# Substitutions at the interface between a nanobody and a DUF3006 protein

The starting design was a nanobody (VHH) modelled against a helix and neighbouring loops of a DUF3006 domain-containing protein from Bacillales. All structures and outcomes described here are computed predictions, untested by experiment.

Target sequence: MGVIFTDYGIEISIENGRYFLNYDEGELVPQFRTIEITFEEAEKAKLSPKDAYEVIIAFQNKELREKMKNNE

Starting nanobody: QVQLQESGGGLVQAGGSLRLSCAASGSGSRIRGMGWYRQAPGKQRELVAAIYLFDVTDYANSVKGRFTISRDNAANTVYLQMNSLKPEDTAVYYCNVGTYNRGGGIDMYWGQGTQVTVSS

Computed backbone of the complex, before any changes:
Amino acid sequence: MGVIFTDYGIEISIENGRYFLNYDEGELVPQFRTIEITFEEAEKAKLSPKDAYEVIIAFQNKELREKMKNNE
Amino acid sequence: QVQLQESGGGLVQAGGSLRLSCAASGSGSRIRGMGWYRQAPGKQRELVAAIYLFDVTDYANSVKGRFTISRDNAANTVYLQMNSLKPEDTAVYYCNVGTYNRGGGIDMYWGQGTQVTVSS
Repeated sequence: MGVIFTDYGIEISIENGRYFLNYDEGELVPQFRTIEITFEEAEKAKLSPKDAYEVIIAFQNKELREKMKNNE
Repeated sequence: QVQLQESGGGLVQAGGSLRLSCAASGSGSRIRGMGWYRQAPGKQRELVAAIYLFDVTDYANSVKGRFTISRDNAANTVYLQMNSLKPEDTAVYYCNVGTYNRGGGIDMYWGQGTQVTVSS
């Protein structure tokens, strides 16, 4: 359990060998969220703010896709 | 809350084309995903096409190669270009948009529906 990276509005942590990313998913009002990511996604997110947002967007698109399919 | 204005439906002969539009207004939250569903009488509603962040798209197998979804983020509008229409495409088409809420979930908003009728 420990934070390994904090910059540009994200936080990456490890707990029991599992990686987590905390970010603000709100536009106008903060809405902090923690998601589970892979080691490779953690390494990518540490490279730059743009890379971090790409990791977050991939997660958000997965959620949206699941929600859209469940609307059937 | 989000209000949706759908347009572009109508009657068309098989092989023809239609372009559906769905304009979103009234939201304080940015729209994260937009899509089109259709429902024919006596059938379940099905997802036809969806567009997500970074213009990632999904299509139903029955419309791939014939329909194209696109969006204009400045106008908060999604389009469905429907080409090579078949009688089987006859349905009410519904626009749907998703936004994140304060609790971390996704709220979905529906249009009123627009009838598409494809005659032989």

Numbering runs sequentially along each chain, not by an antibody scheme. The nanobody's CDR2 residues Y52, L53 and F54 covered the target helix from I57 to M68, and D58 paired with target R65. In CDR3, Y100, I106 and M108 lay along the same helix, while framework residues met target N71 and E72. From CDR1, R30 and R32 reached E27 in a target loop.

## CDR1, CDR2 and the face of the helix

The first candidate combined R32P with D58Y and scored far below the starting design. No reliable pose emerged. Both substitutions removed charges that had formed salt bridges, R32 with target E27 and D58 with target R65, and either loss may have mattered.

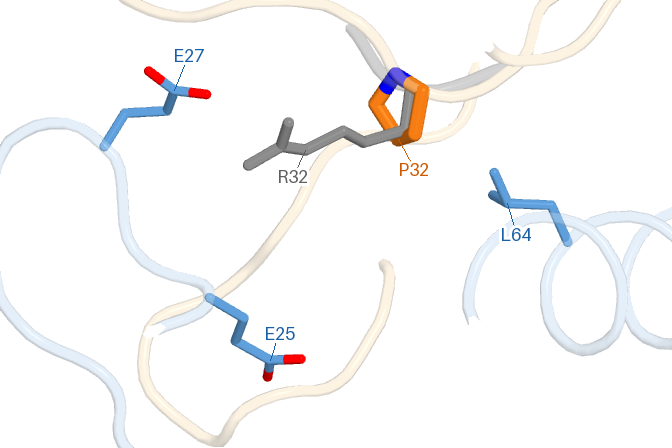
R32P overlaid on the earlier pose near target E25, E27 and L64, with the old side chain gray, the new one orange and target residues blue. Dashes in these pictures mark polar contacts in a single prediction; only those that persist from model to model count as bonds in the text.

G35R, Y52R and R102A together gave a large predicted loss and left the binding geometry uncertain. The Y52 ring had rested on target N61, L64, R65 and M68, and G35 had grazed M68. Two long, charged side chains plausibly suited this partly nonpolar surface poorly.

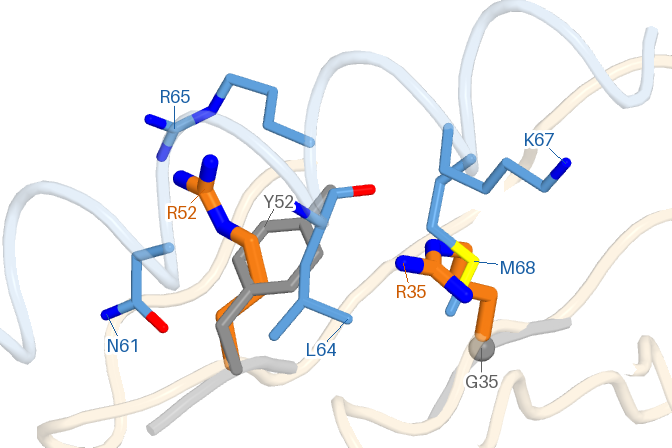
Y52R and G35R overlaid on the earlier pose near target N61, L64, R65, K67 and M68.

A candidate carrying G33A, L53P and M108D ranked about level with the start and was not kept. The A33 methyl met target L64 and M68, and D108 bonded to target K67 and N71. Losses may have offset these gains: P53 did not reach target Q60, Y52 left target N61, and N96 lost its hydrogen bond to target N71.

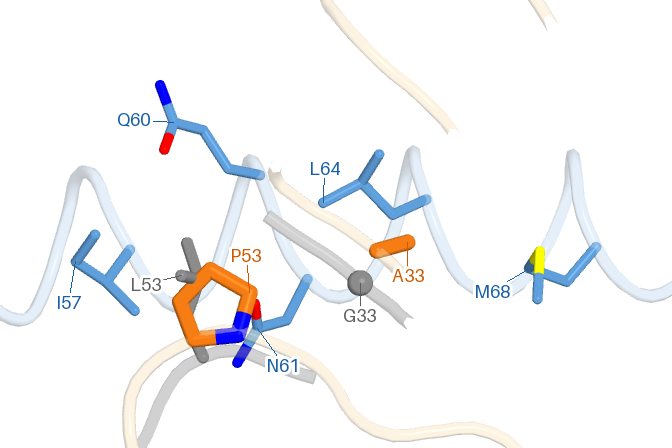
L53P and G33A beside target I57, Q60, N61, L64 and M68.

## The target loop around E27 and Q31

With G28S, R30N and R102A, predicted affinity was essentially unchanged. Binder position 28 made no lasting contact either way. N30 gave up the salt bridge to target E27, and A102 the backbone hydrogen bond to target Q31, suggesting that neither bond was essential.

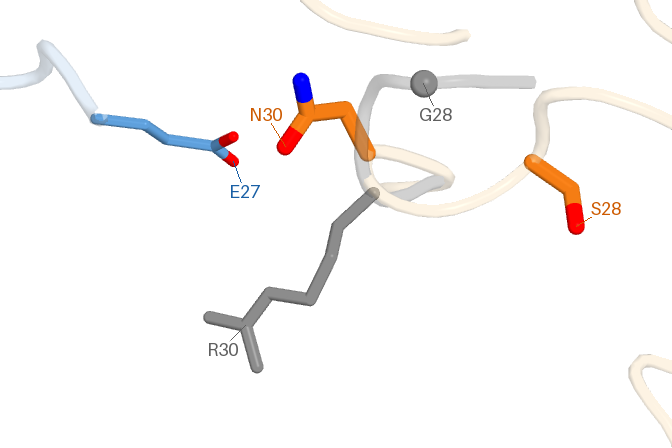
R30N and G28S with target E27.

R102H alone also scored level with the start, which remained the best design so far. The backbone bond to target Q31 gave way to a glancing contact, again implying that this position contributed little.

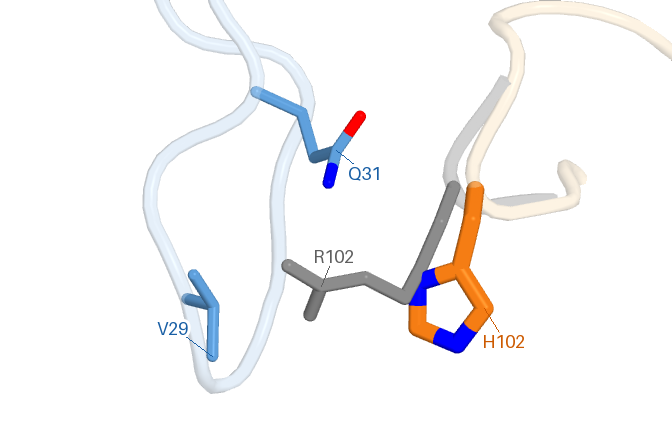
R102H near target V29 and Q31.

## Packing and ion pairs along the helix

The pair F54I and D58G ranked far lower, without a dependable pose. F54 had lain against target I57, and D58 had paired with target R65. Isoleucine is nonpolar but lacks the broad ring, and glycine cannot form a salt bridge; their effects could not be separated.

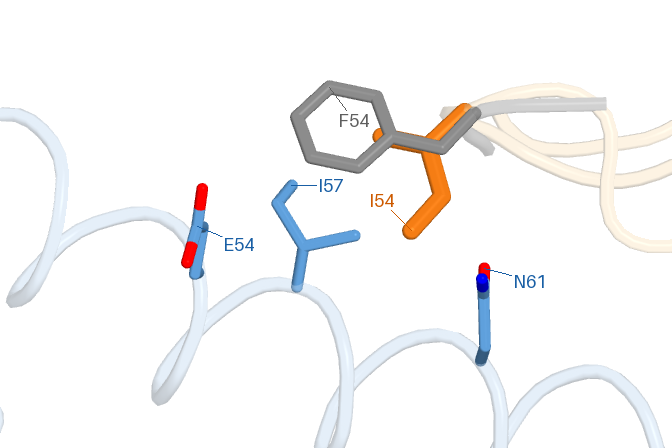
F54I overlaid on the earlier pose near target E54, I57 and N61.

R30Y with Y52S was far inferior by the score, and the nanobody could not be placed with confidence. Serine is too short to cover target N61, L64, R65 and M68 as tyrosine had. Since losing the R30 salt bridge had been tolerated earlier, Y52S was the likelier cause, though it was not isolated.

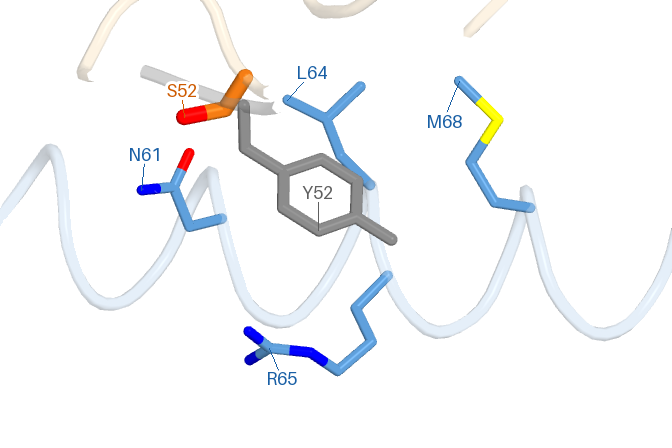
Y52S overlaid on the earlier pose near target N61, L64, R65 and M68.

Combining R32Y, G35P and Y100P produced a large predicted loss and no trustworthy pose. The side chains that had bonded to target E27 and E63, R32 and Y100 respectively, were gone. The prolines may also have distorted the nanobody's backbone.

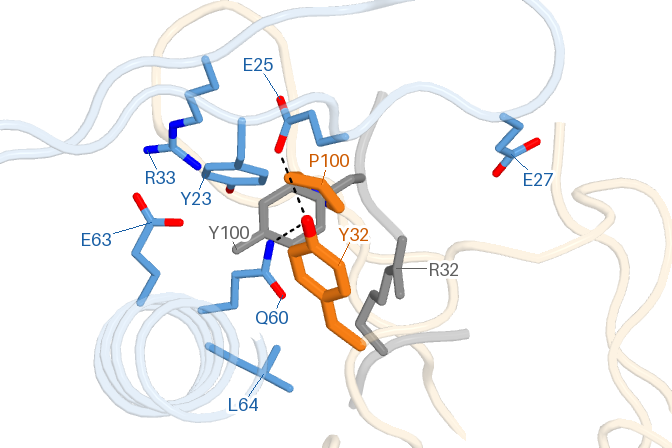
R32Y and Y100P with target residues including E27, Q60, E63 and L64.

The candidate with G33I and M108Y scored far below the start, its placement unresolved. G33 had sat close to target L64 and M68, and M108 against target K67 and M68, so bulkier residues may have crowded the helix.

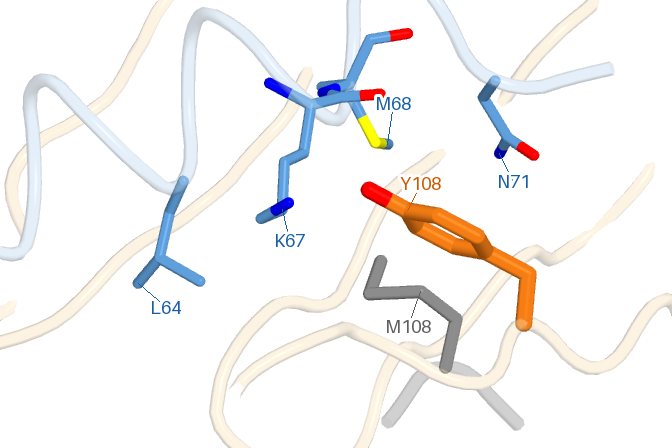
M108Y near target L64, K67, M68 and N71.

## The base of CDR3 and target M68

The single substitution G98L gave a predicted gain and became the best design so far. Glycine had made no stable contact, whereas leucine nestled against target L64, K67 and M68. Filling this space with a nonpolar side chain apparently outweighed the loss of hydrogen bonds from binder Y37 and N96 to target N71.

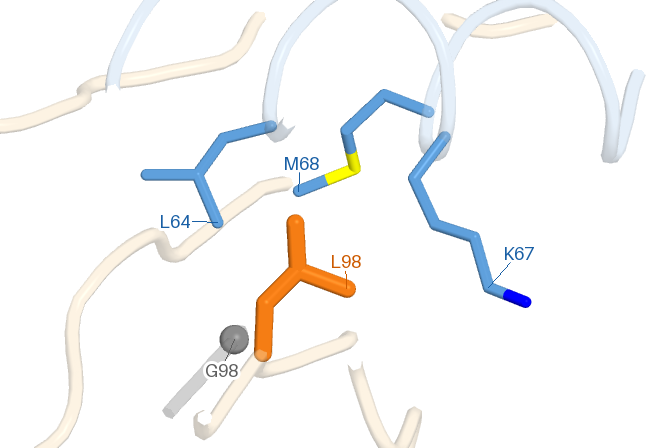
G98L beside target L64, K67 and M68.

Adding N96F made predicted affinity far lower than that of the G98L design. Phenylalanine touched target M68, as asparagine had, but framework residues Y37 and L47 lost their hydrogen bonds to target M68 and E72. The large ring may have displaced the end of the helix, a cost that new CDR3 contacts did not repay.

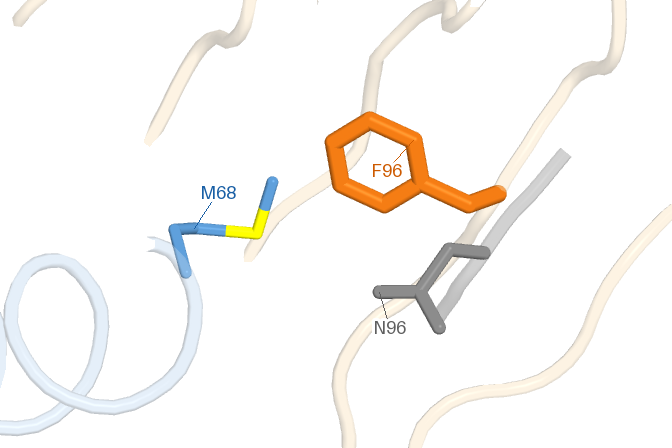
N96F beside target M68.

## The rim of the interface

R32K, G104F and M108D together scored above the G98L design, and all were carried forward. Where glycine had only brushed target R33, F104 spread across target E25, Q31, F32 and R33. K32 retained contact with target L64, while D108 stayed against target K67 and hydrogen-bonded to N71. The new aromatic patch is an attractive explanation, but this comparison could not apportion the gain.

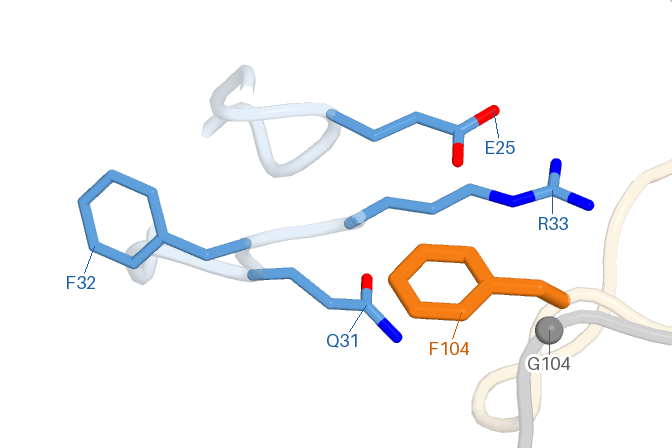
G104F beside target E25, Q31, F32 and R33.

On that background, R30K with G33A ranked higher and became the best design so far. K30 preserved the salt bridge to target E27, A33 added contact with target L64, and binder K32 gained a salt bridge to target E25. A snugger fit, better charge pairing or both could account for the result.

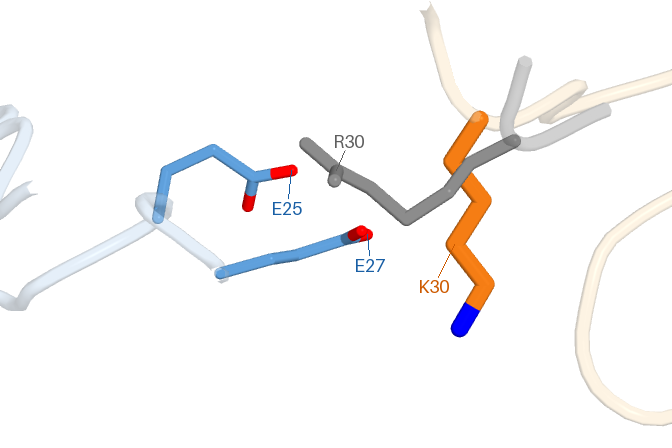
R30K near target E25 and E27.

A candidate with M34Q, D58E and N96I was inferior by the score. E58 kept the salt bridge to target R65 and added one to K69, while I96 settled against target M68, which position 34 still only skimmed. However, K30 lost its salt bridge to target E27, and Y37 and Y52 lost packing against target M68 and N61, respectively. Position 34 usually points into a nanobody's core, so a polar glutamine may also have been unfavorable.

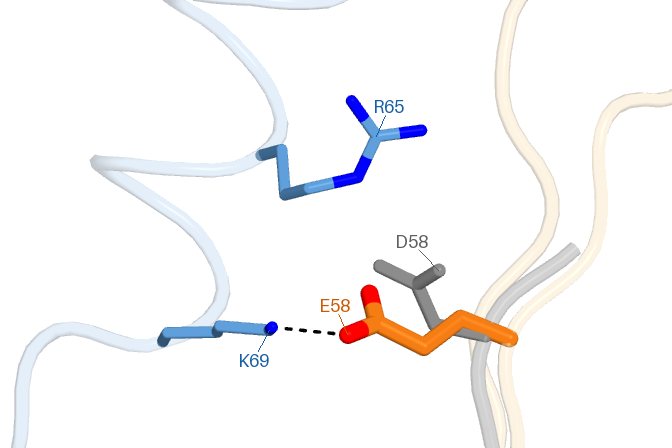
D58E beside target R65 and K69.

F54R left predicted affinity about the same and was not retained. Arginine lay against target Y53 and I57 just as phenylalanine had, its long chain and flat end group perhaps standing in for the ring.

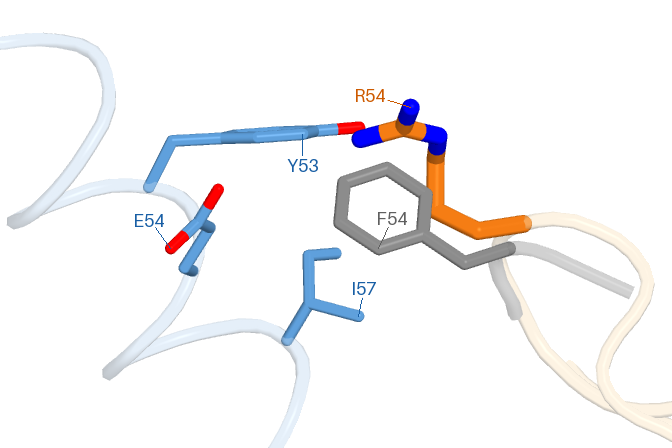
F54R near target Y53, E54 and I57.

F104P scored below the best design so far. Proline kept none of the ring's contacts with target E25, Q31, F32 and R33. This single substitution supported a role for the aromatic patch, although proline might also have reshaped the loop.

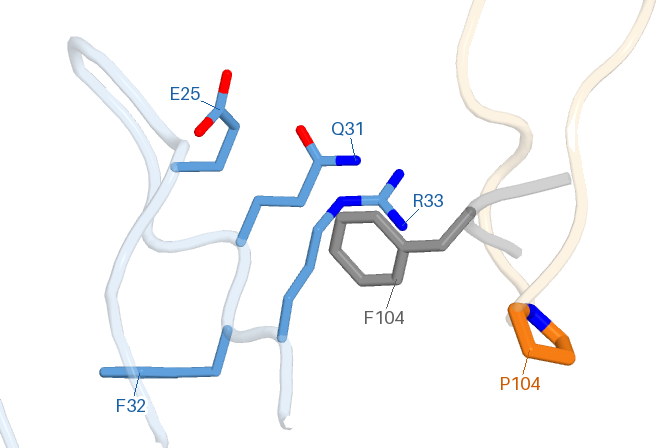
F104P with target E25, Q31, F32 and R33.

## The interface as a whole

The best design overall carried R30K, R32K, G33A, G98L, G104F and M108D. It ranked far higher than the start, and its interface was predicted with confidence.

Final nanobody: QVQLQESGGGLVQAGGSLRLSCAASGSGSKIKAMGWYRQAPGKQRELVAAIYLFDVTDYANSVKGRFTISRDNAANTVYLQMNSLKPEDTAVYYCNVLTYNRGFGIDDYWGQGTQVTVSS

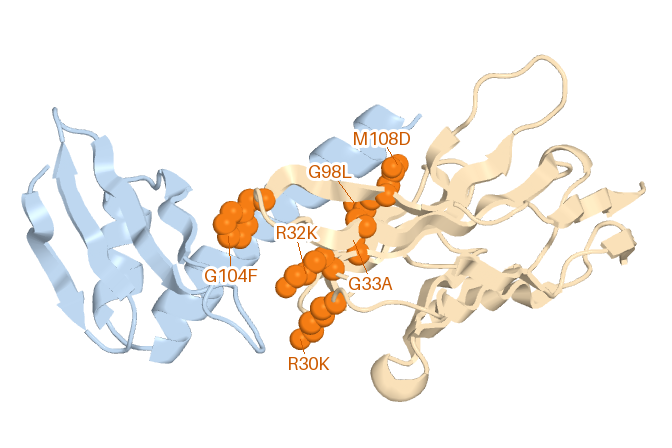
The final complex, with the target pale blue, the binder pale orange and side chains that differ from the start as orange spheres.

The predictions favor a binder that covers target L64 and M68 with closely fitted, largely nonpolar side chains: tyrosine at 52, leucine at 98 and a small residue such as alanine at 33. They also favor an aromatic ring at binder position 104, against target E25 and Q31 to R33. Around these patches, the preferred design set K30 and K32 opposite target E27 and E25, D58 opposite target R65, and D108 beside target N71, while framework Y37 and L47 held the end of the helix. Binder positions 30 and 102 appeared tolerant, and 54 accepted arginine.

The predictions disfavor phenylalanine at binder position 96 and proline at 104. Less certainly, because the substitutions came in combinations, they argue against replacing Y52 or D58, removing the positive charge at 32, putting bulky residues at 33 or an aromatic ring at 108, and introducing arginine or proline at 35.